Side-chain changes in a minibinder against a Campylobacter CZB domain-containing protein

Target sequence: MAFKVNGYNRVFARTGEALVDHTSCRMGKWYASKGKEIFGKLPEFATLEAPHKTVHDKINYAISMAKKCDDLECQNNKPQIIESLAAAEAASLQLFDIFKELSCNAKRNLETLLEKEDQSN

Starting binder, 65 residues: NYKNLLKLSPKEFIKELKKRDRKIKKEMKKDAYEEIKKEKGLSEEDKKLFLEIILEAIDVVVDDI

The predicted pose of the binder on its target:
């Protein structure tokens, strides 16, 4: 939510300043660390990467294209901006659907998850 | 449904997307709770530990994106 909202604000304000890539955001850092520890053995975990990257890439493309538009009447870039924002939103919904499945499937590895927390590692 | 959101002003668009994602987060937390409630043989302490792990992960994923 925070990434997309920041991206939308930058698109609408036409600042043109790119946001971080998907590895440098809070979720990206979590994915490489605690998320991998919790979910890394589940096959669905690897499938989070592509839609997560797509959200970042499509938002940043829209930010860059909005900078080239002087106002809301810029017809050359508006279809590309709208298409990129729609793709980012579709990718974010795909990401949430994968994570819903991942969250439910985590019980298959429940004993390991609970042992890690009991050992205070 | 996204095309209908594009007819809104920028401020209203952001407000509606926030509302939708908050609803998704609430549904994820509800589903996680219902899944662990179905588990047989788990102590209430183990169910609580599972929920703490999963609810924190839901917060990170949904709140960051």
């Amino acid at each position: 939510m925070a990434f997309k909202v920041n991206g939308y604000n930058r698109v609408f304000a036409r600042t043109g300043e790119a946001l971080v890539d998907h590895t440098s955001c809070r979720m990206g850092k979590w994915y490489a660390s605690k998320g991998k520890e919790i979910f890394g053995k589940l096959p669905e975990f690897a499938t989070l990467e592509a839609p997560h990257k797509t959200v970042h890439d499509k938002i940043n493309y829209a930010i860059s294209m909005a900078k080239k538009c002087d106002d809301l009447e810029c017809q050359n870039n508006k279809p590309q901006i709208i298409e990129s924002l729609a793709a980012a939103e579709a990718a974010s919904l795909q990401l949430f659907d994968i994570f819903k499945e991942l969250s439910c499937n985590a019980k298959r590895n429940l004993e390991t998850l609970l042992e890690k927390e009991d050992q205070s590692n | 449904n996204y095309k209908n959101l594009l007819k809104l002003s920028p401020k209203e668009f952001i407000k509606e997307l926030k509302k939708r994602d908050r609803k998704i987060k609430k549904e994820m937390k509800k589903d996680a709770y219902e899944e662990i409630k179905k588990e047989k043989g788990l102590s209430e302490e183990d169910k609580k530990l599972f929920l703490e792990i999963i609810l924190e992960a839901i917060d990170v994923v949904v709140d960051d994106i």

The site was a long, mostly helical surface. The binder's first helix lay near target A86, and its second ran from target Y8 and F12 past F96 to K107. The third came back from target L114 across a hydrophobic patch formed by M27, W30, F39 and F99, and the binder's last residues paired their backbone with target M1 through K4.

All structures and binding outcomes here came from a prediction model, not from measurement. Each variant was built on the best design so far, which I call the parent.

1. For binding to the target, L17V with L49E, that is L17->V in helix 2 and L49->E in helix 3, was predicted to be beneficial. The smaller V17 kept its contact with target Y8 and added E89, while E49 rested against target L114 as the leucine had. Binder Y2 and E56 lost contacts, so the interface offered no clear reason for the gain, and neither change could be credited alone. Both were carried forward.

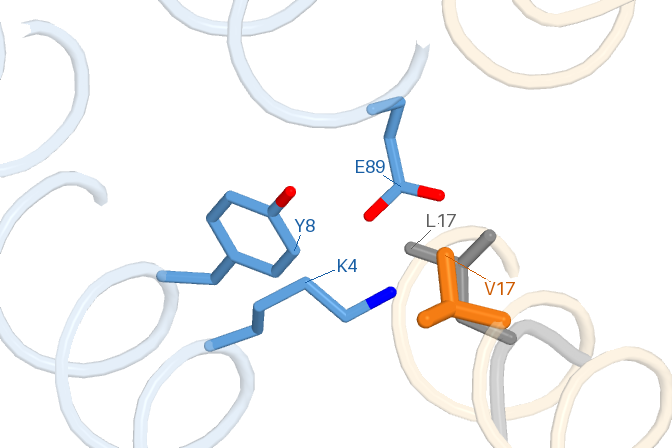
L17->V beside target K4, Y8 and E89, with the old side chain gray, the new one orange and target residues blue. In every panel, a dashed line is a polar contact in that particular model; a bond that most other predictions lack is treated as absent in the text.

2. By the model's reckoning, the V60->I, I65->H variant was a weaker binder than the parent. I60 added a contact with target M27. The terminal histidine hydrogen-bonded to target H52 and H56, but gave up the isoleucine's backbone bonds to target M1 and F3 and its contact with F96. The new polar bonds may not have repaid the disrupted backbone pairing.

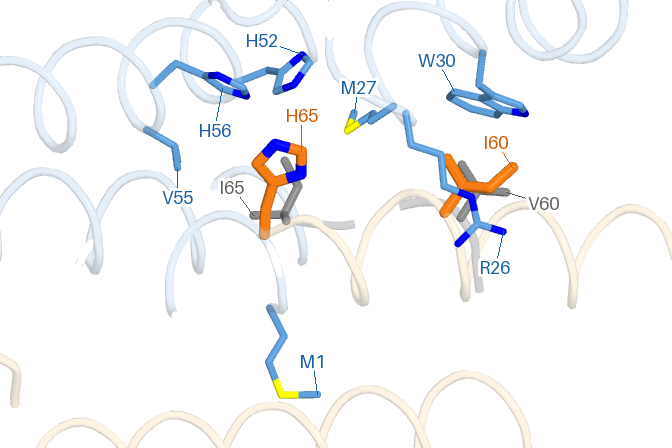
I65->H and V60->I with target M1, M27, W30, H52 and H56.

3. In the E35->D, E49->S variant, predicted recognition of the target was about equal to the parent's. The shorter acid at 35 touched target K107 instead of C104, and S49 only grazed target L114, suggesting that neither original contact was essential. As with every tie, the parent stayed.

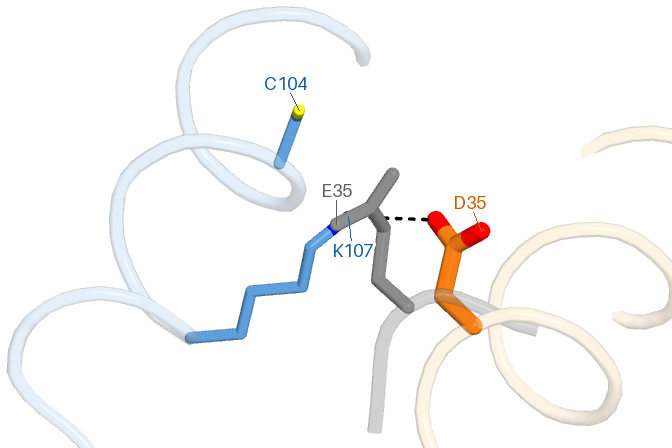
E35->D near target C104 and K107.

4. With E52->D and A57->H introduced, modelled binding held steady. Position 52 made no consistent target contact with either acid. A57 had sat against target W30 and F39, whereas histidine hydrogen-bonded to W30 and touched K34, I38 and F39. There was evidently room for a ring, though contacts lost by binder R22, I53 and D64 may have offset any gain.

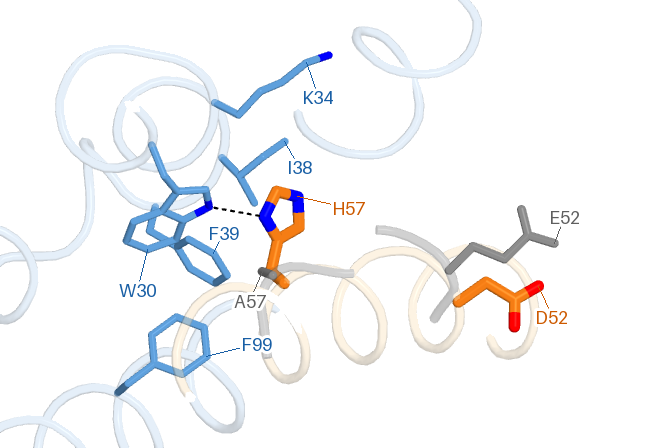
A57->H and E52->D with target W30, K34, I38 and F39.

5. The pair K18->P and D31->E was computed to be neutral for binding. Proline touched target M1 and V5 just as lysine had, and E31 preserved the salt bridge to target K100. Proline usually strains a helix, so I would not generalize from its tolerance here.

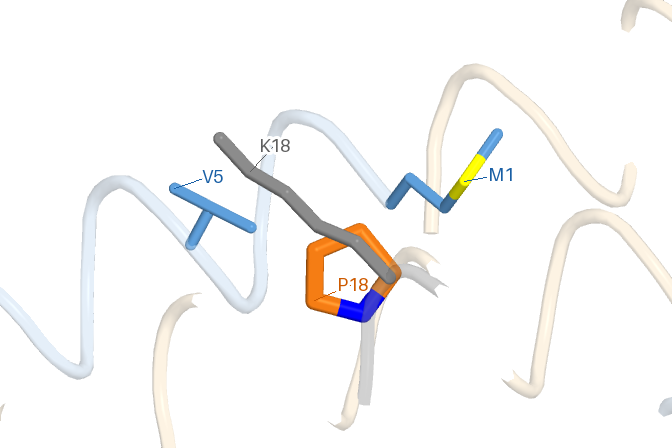
K18->P beside target M1 and V5.

6. The model rated the V17->L, V61->D variant a far weaker binder than the parent. It could not place the binder reliably, leaving no new contacts to interpret. Leucine at 17 merely restored the starting residue, which made D61 the likelier cause. V61 had nestled among target M27, W30, F96 and F99, where a carboxylate would have to shed water without a compensating charge.

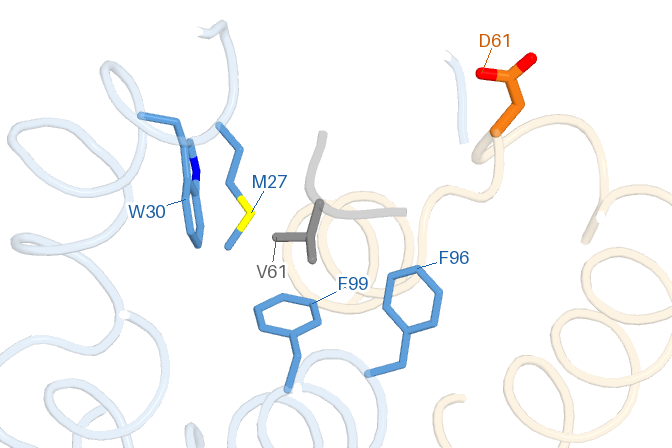
V61->D laid onto the parent's pose, among target M27, W30, F96 and F99.

7. In the P10->A, D31->N variant, target recognition was expected to match the parent's. Alanine took over the proline's contact with target F12. The uncharged N31 lost the salt bridge to target K100 and only brushed K100 and C104, so that bridge probably contributed little.

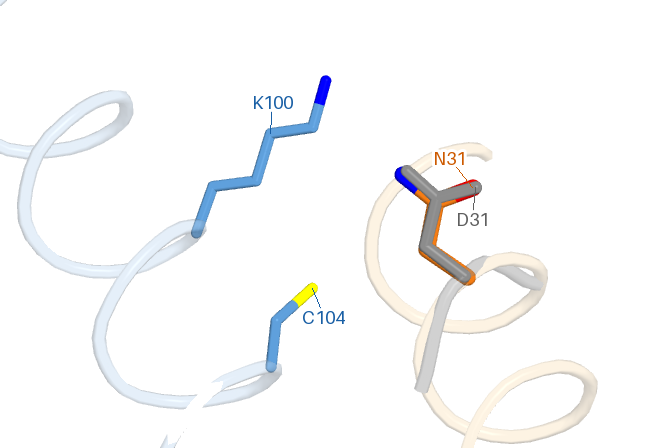
D31->N near target K100 and C104.

8. Introducing I14->M and L42->V left predicted binding about where it was. M14 covered the same target residues as isoleucine, V5, Y8 and F12, and V42 in the loop stayed against target L110. Both positions seemed to accept one hydrophobic shape in place of another.

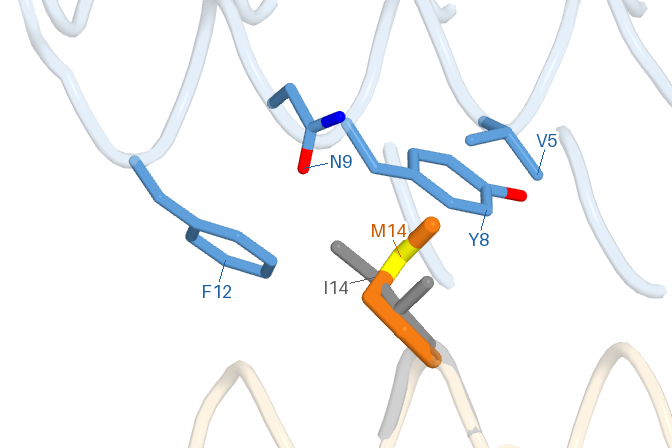
I14->M with target V5, Y8, N9 and F12.

9. For binding, D21->E with I53->W was predicted to be detrimental. E21 kept the aspartate's salt bridge to target K4, along with its proximity to the like-charged E89. W53 left target I38 and lay along L113, L114 and E117, while binder F50 lost touch with L113. The bulky indole looked the more likely culprit, although the changes were not separated.

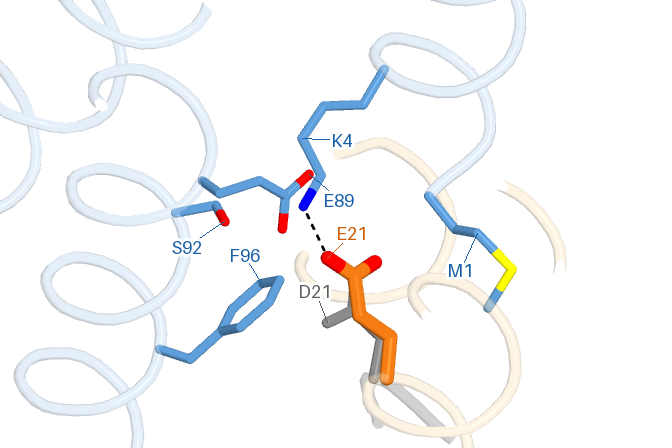
D21->E among target M1, K4, E89 and F96.

10. As the model saw it, the Y2->V, F50->A variant was a stronger binder than the parent. V2 held on to target A86 and exchanged A90 for E89. F50 had touched target A106, L110 and L113, whereas alanine scarcely reached L110. Removing the rings may have let the helices settle differently, but the contacts alone did not explain the gain. Both changes went into the new parent.

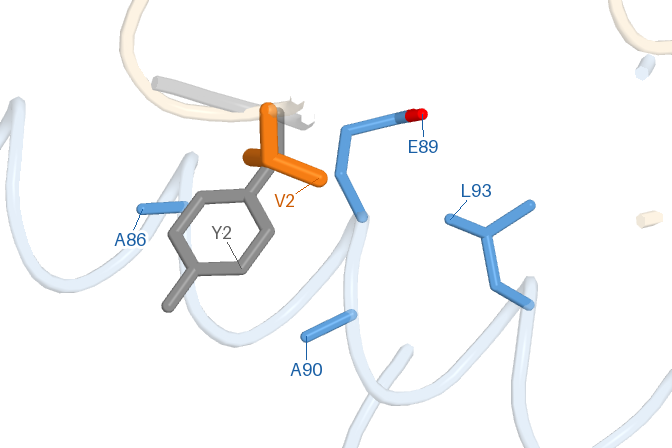
Y2->V beside target A86, E89, A90 and L93.

11. In the A57->H, I65->H variant, computed recognition was far poorer than in the parent. H57 again hydrogen-bonded to target W30, and H65 again traded backbone bonds with target M1 and F3 for bonds to H52 and H56. Because H57 had been tolerated in variant 4, and H65 had also featured in the loss in variant 2, suspicion fell mainly on the terminal change.

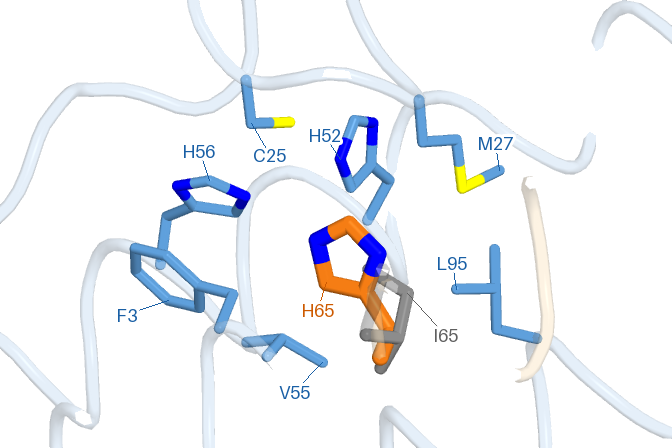
I65->H with target F3, M27, H52, H56 and L95.

12. When F13->Y and V60->W were introduced, the model showed looser binding. Y13 gained a hydrogen bond to target Y8 but lost the phenylalanine's contact with E89. W60 reached target R26 as well as W30. Either the added hydroxyl or the indole's bulk could have been responsible.

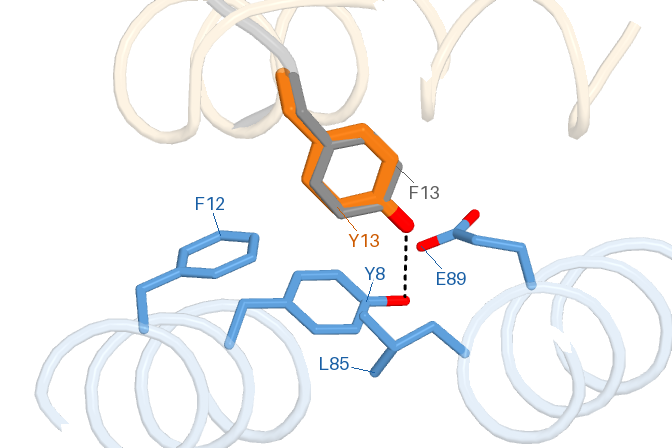
F13->Y among target Y8, F12, L85 and E89.

13. Together, V62->Y and D64->E were detrimental to predicted binding. Y62 added target F99, and E64 formed a salt bridge with target R26. However, the aspartate's hydrogen bond to the backbone of target M27 disappeared, and binder I65 lost its backbone bond to target M1 and its side-chain contact with K4. The tail's geometry seemed to matter more than an extra ion pair.

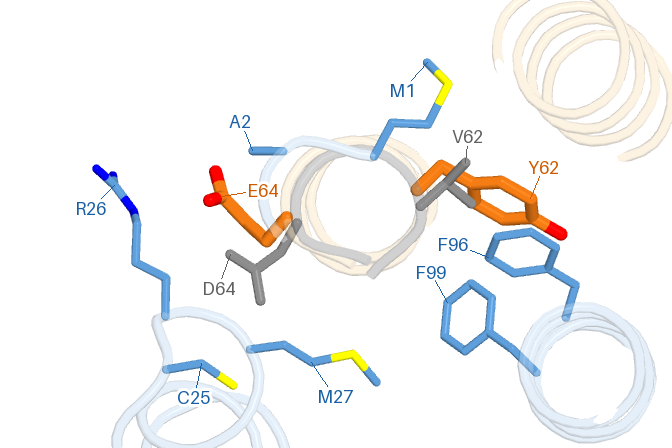
D64->E and V62->Y with target M1, R26, M27, F96 and F99.

14. By the model's estimate, the F13->P, V61->S variant was a much weaker binder than the parent. P13 kept none of the ring's contacts with target Y8, F12 and E89, and may also have distorted helix 2. S61 retained target F99 but lost M27 and W30. Hydrophobic packing was stripped from separate patches at once, so the blame could not be apportioned.

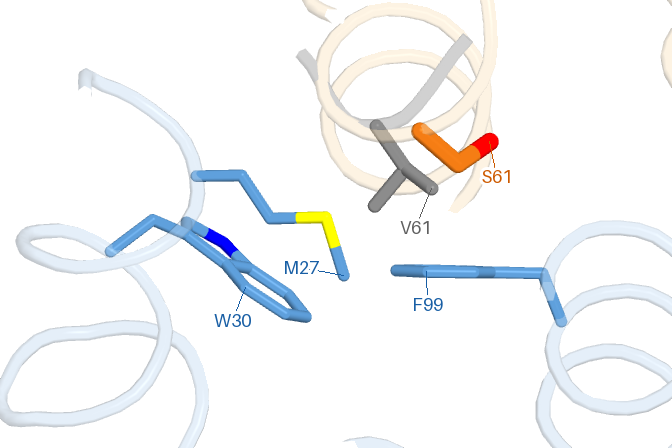
V61->S beside target M27, W30 and F99.

15. In the E49->K, I58->V variant, modelled recognition was on a par with the parent's. Position 49 only skimmed target L114 with either charge, which probably explained its indifference to the reversal. V58 still reached target F99 despite being a carbon smaller.

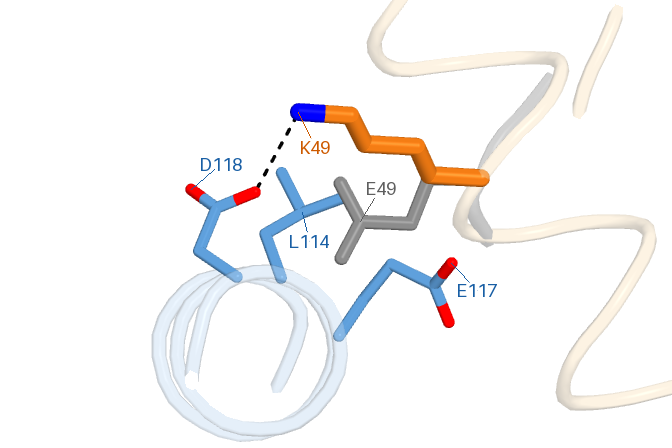
E49->K near target L114, E117 and D118.

16. Putting G41->I and L42->T into the loop gave essentially unchanged binding in the prediction. I41 found no lasting partner, and T42 touched target L110 where leucine had touched E111. Binder E35 lost its salt bridge to target K107 with no evident net cost, suggesting a forgiving edge of the interface.

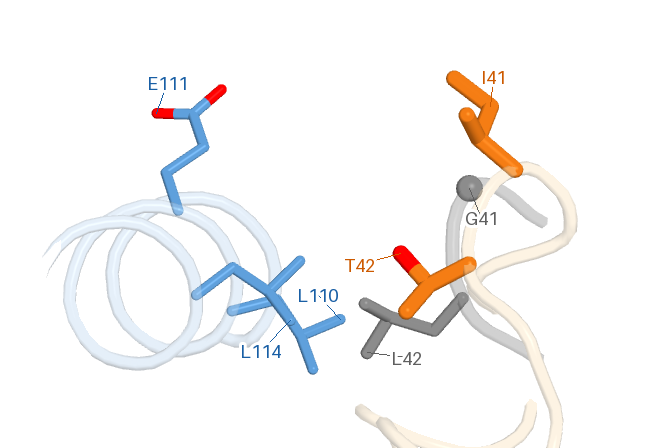
L42->T and G41->I with target L110, E111 and L114.

17. The combination of M28->I and I54->Y was computed to be detrimental. The branched I28 no longer reached target F96, which methionine had contacted along with F99 and K100. Y54 hydrogen-bonded to target N109 and exchanged L110 for L113. Reduced cover of target F96 or crowding by the tyrosine were both plausible causes.

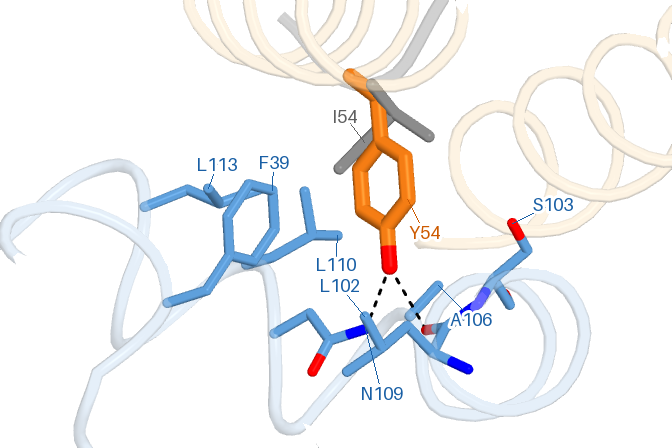
I54->Y among target F39, S103, N109, L110 and L113.

18. The model judged the F13->Y, R20->L variant a weaker binder than the parent. Y13 kept only target Y8, losing F12 and E89. Leucine at 20 removed a like-charge encounter with target K4, but also gave up the salt bridge to E89 and most of the contact with L93. Both Y13 variants had now fared worse, hinting that the hydroxyl fitted poorly, though it was never tested alone.

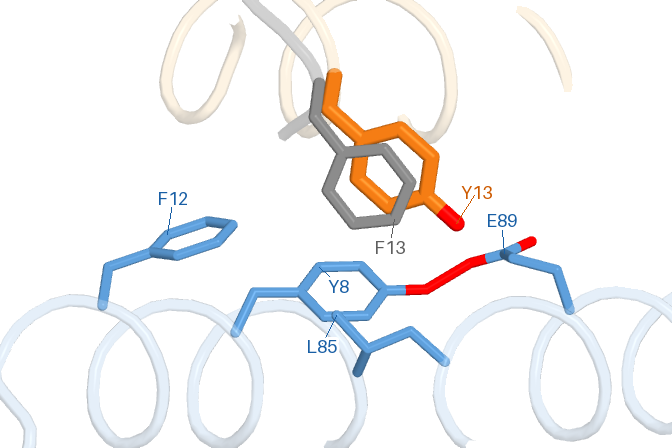
F13->Y with target Y8, F12, L85 and E89.

19. In the L6->V, V60->I variant, predicted recognition was about the same as the parent's. V6 kept target I82, L85 and A86, and I60 stayed against target W30. This tolerance of I60 pointed further to H65 as the problem in variant 2.

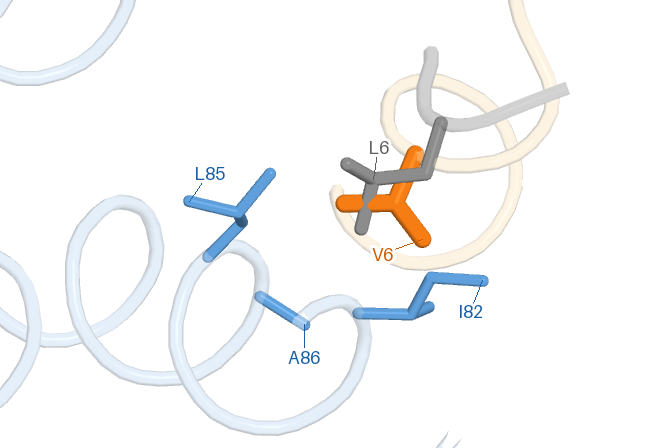
L6->V beside target I82, L85 and A86.

The best design overall was variant 10, which carried Y2->V, L17->V, L49->E and F50->A. It was predicted to bind better than the start, with a confidently modelled interface.

Final sequence: NVKNLLKLSPKEFIKEVKKRDRKIKKEMKKDAYEEIKKEKGLSEEDKKEALEIILEAIDVVVDDI

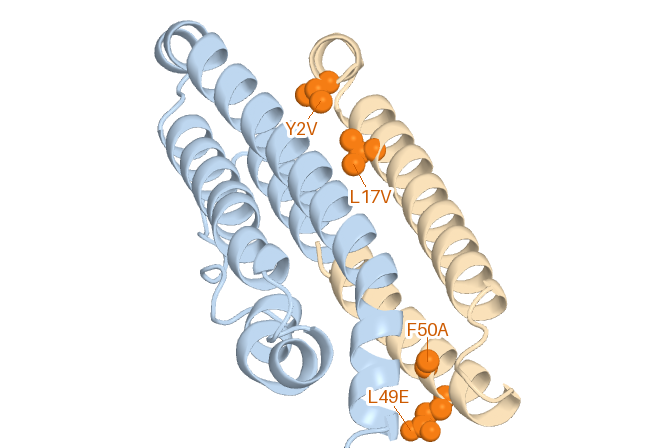
The final complex, with the target pale blue, the binder pale orange and side chains that differ from the start as orange spheres.

For this target, the predictions favored compact hydrophobic side chains along binder helix 3, above all V61 against target M27, W30 and F99. Both variants with a polar residue there suffered large losses. They also favored a tail, V62 through I65, that paired its backbone with the target's N terminus, with aspartate at 64 and isoleucine at 65. On helix 2, the preferred designs kept F13 against target Y8 and F12, M28 reaching target F96, and R20 and D21 bridging to target E89 and K4 respectively.

Smaller residues at binder positions 2, 17 and 50 accompanied the predicted gains, while 31, 35, 41, 42 and 49 tolerated substitution. Since changes came in pairs, these assignments remained inferences. On that footing, the predictions argued against a polar residue at 61, histidine at 65, tyrosine or proline at 13, and large aromatics at 53, 54, 60 or 62, and against gaining a hydrogen bond or salt bridge at the expense of existing packing or backbone pairing.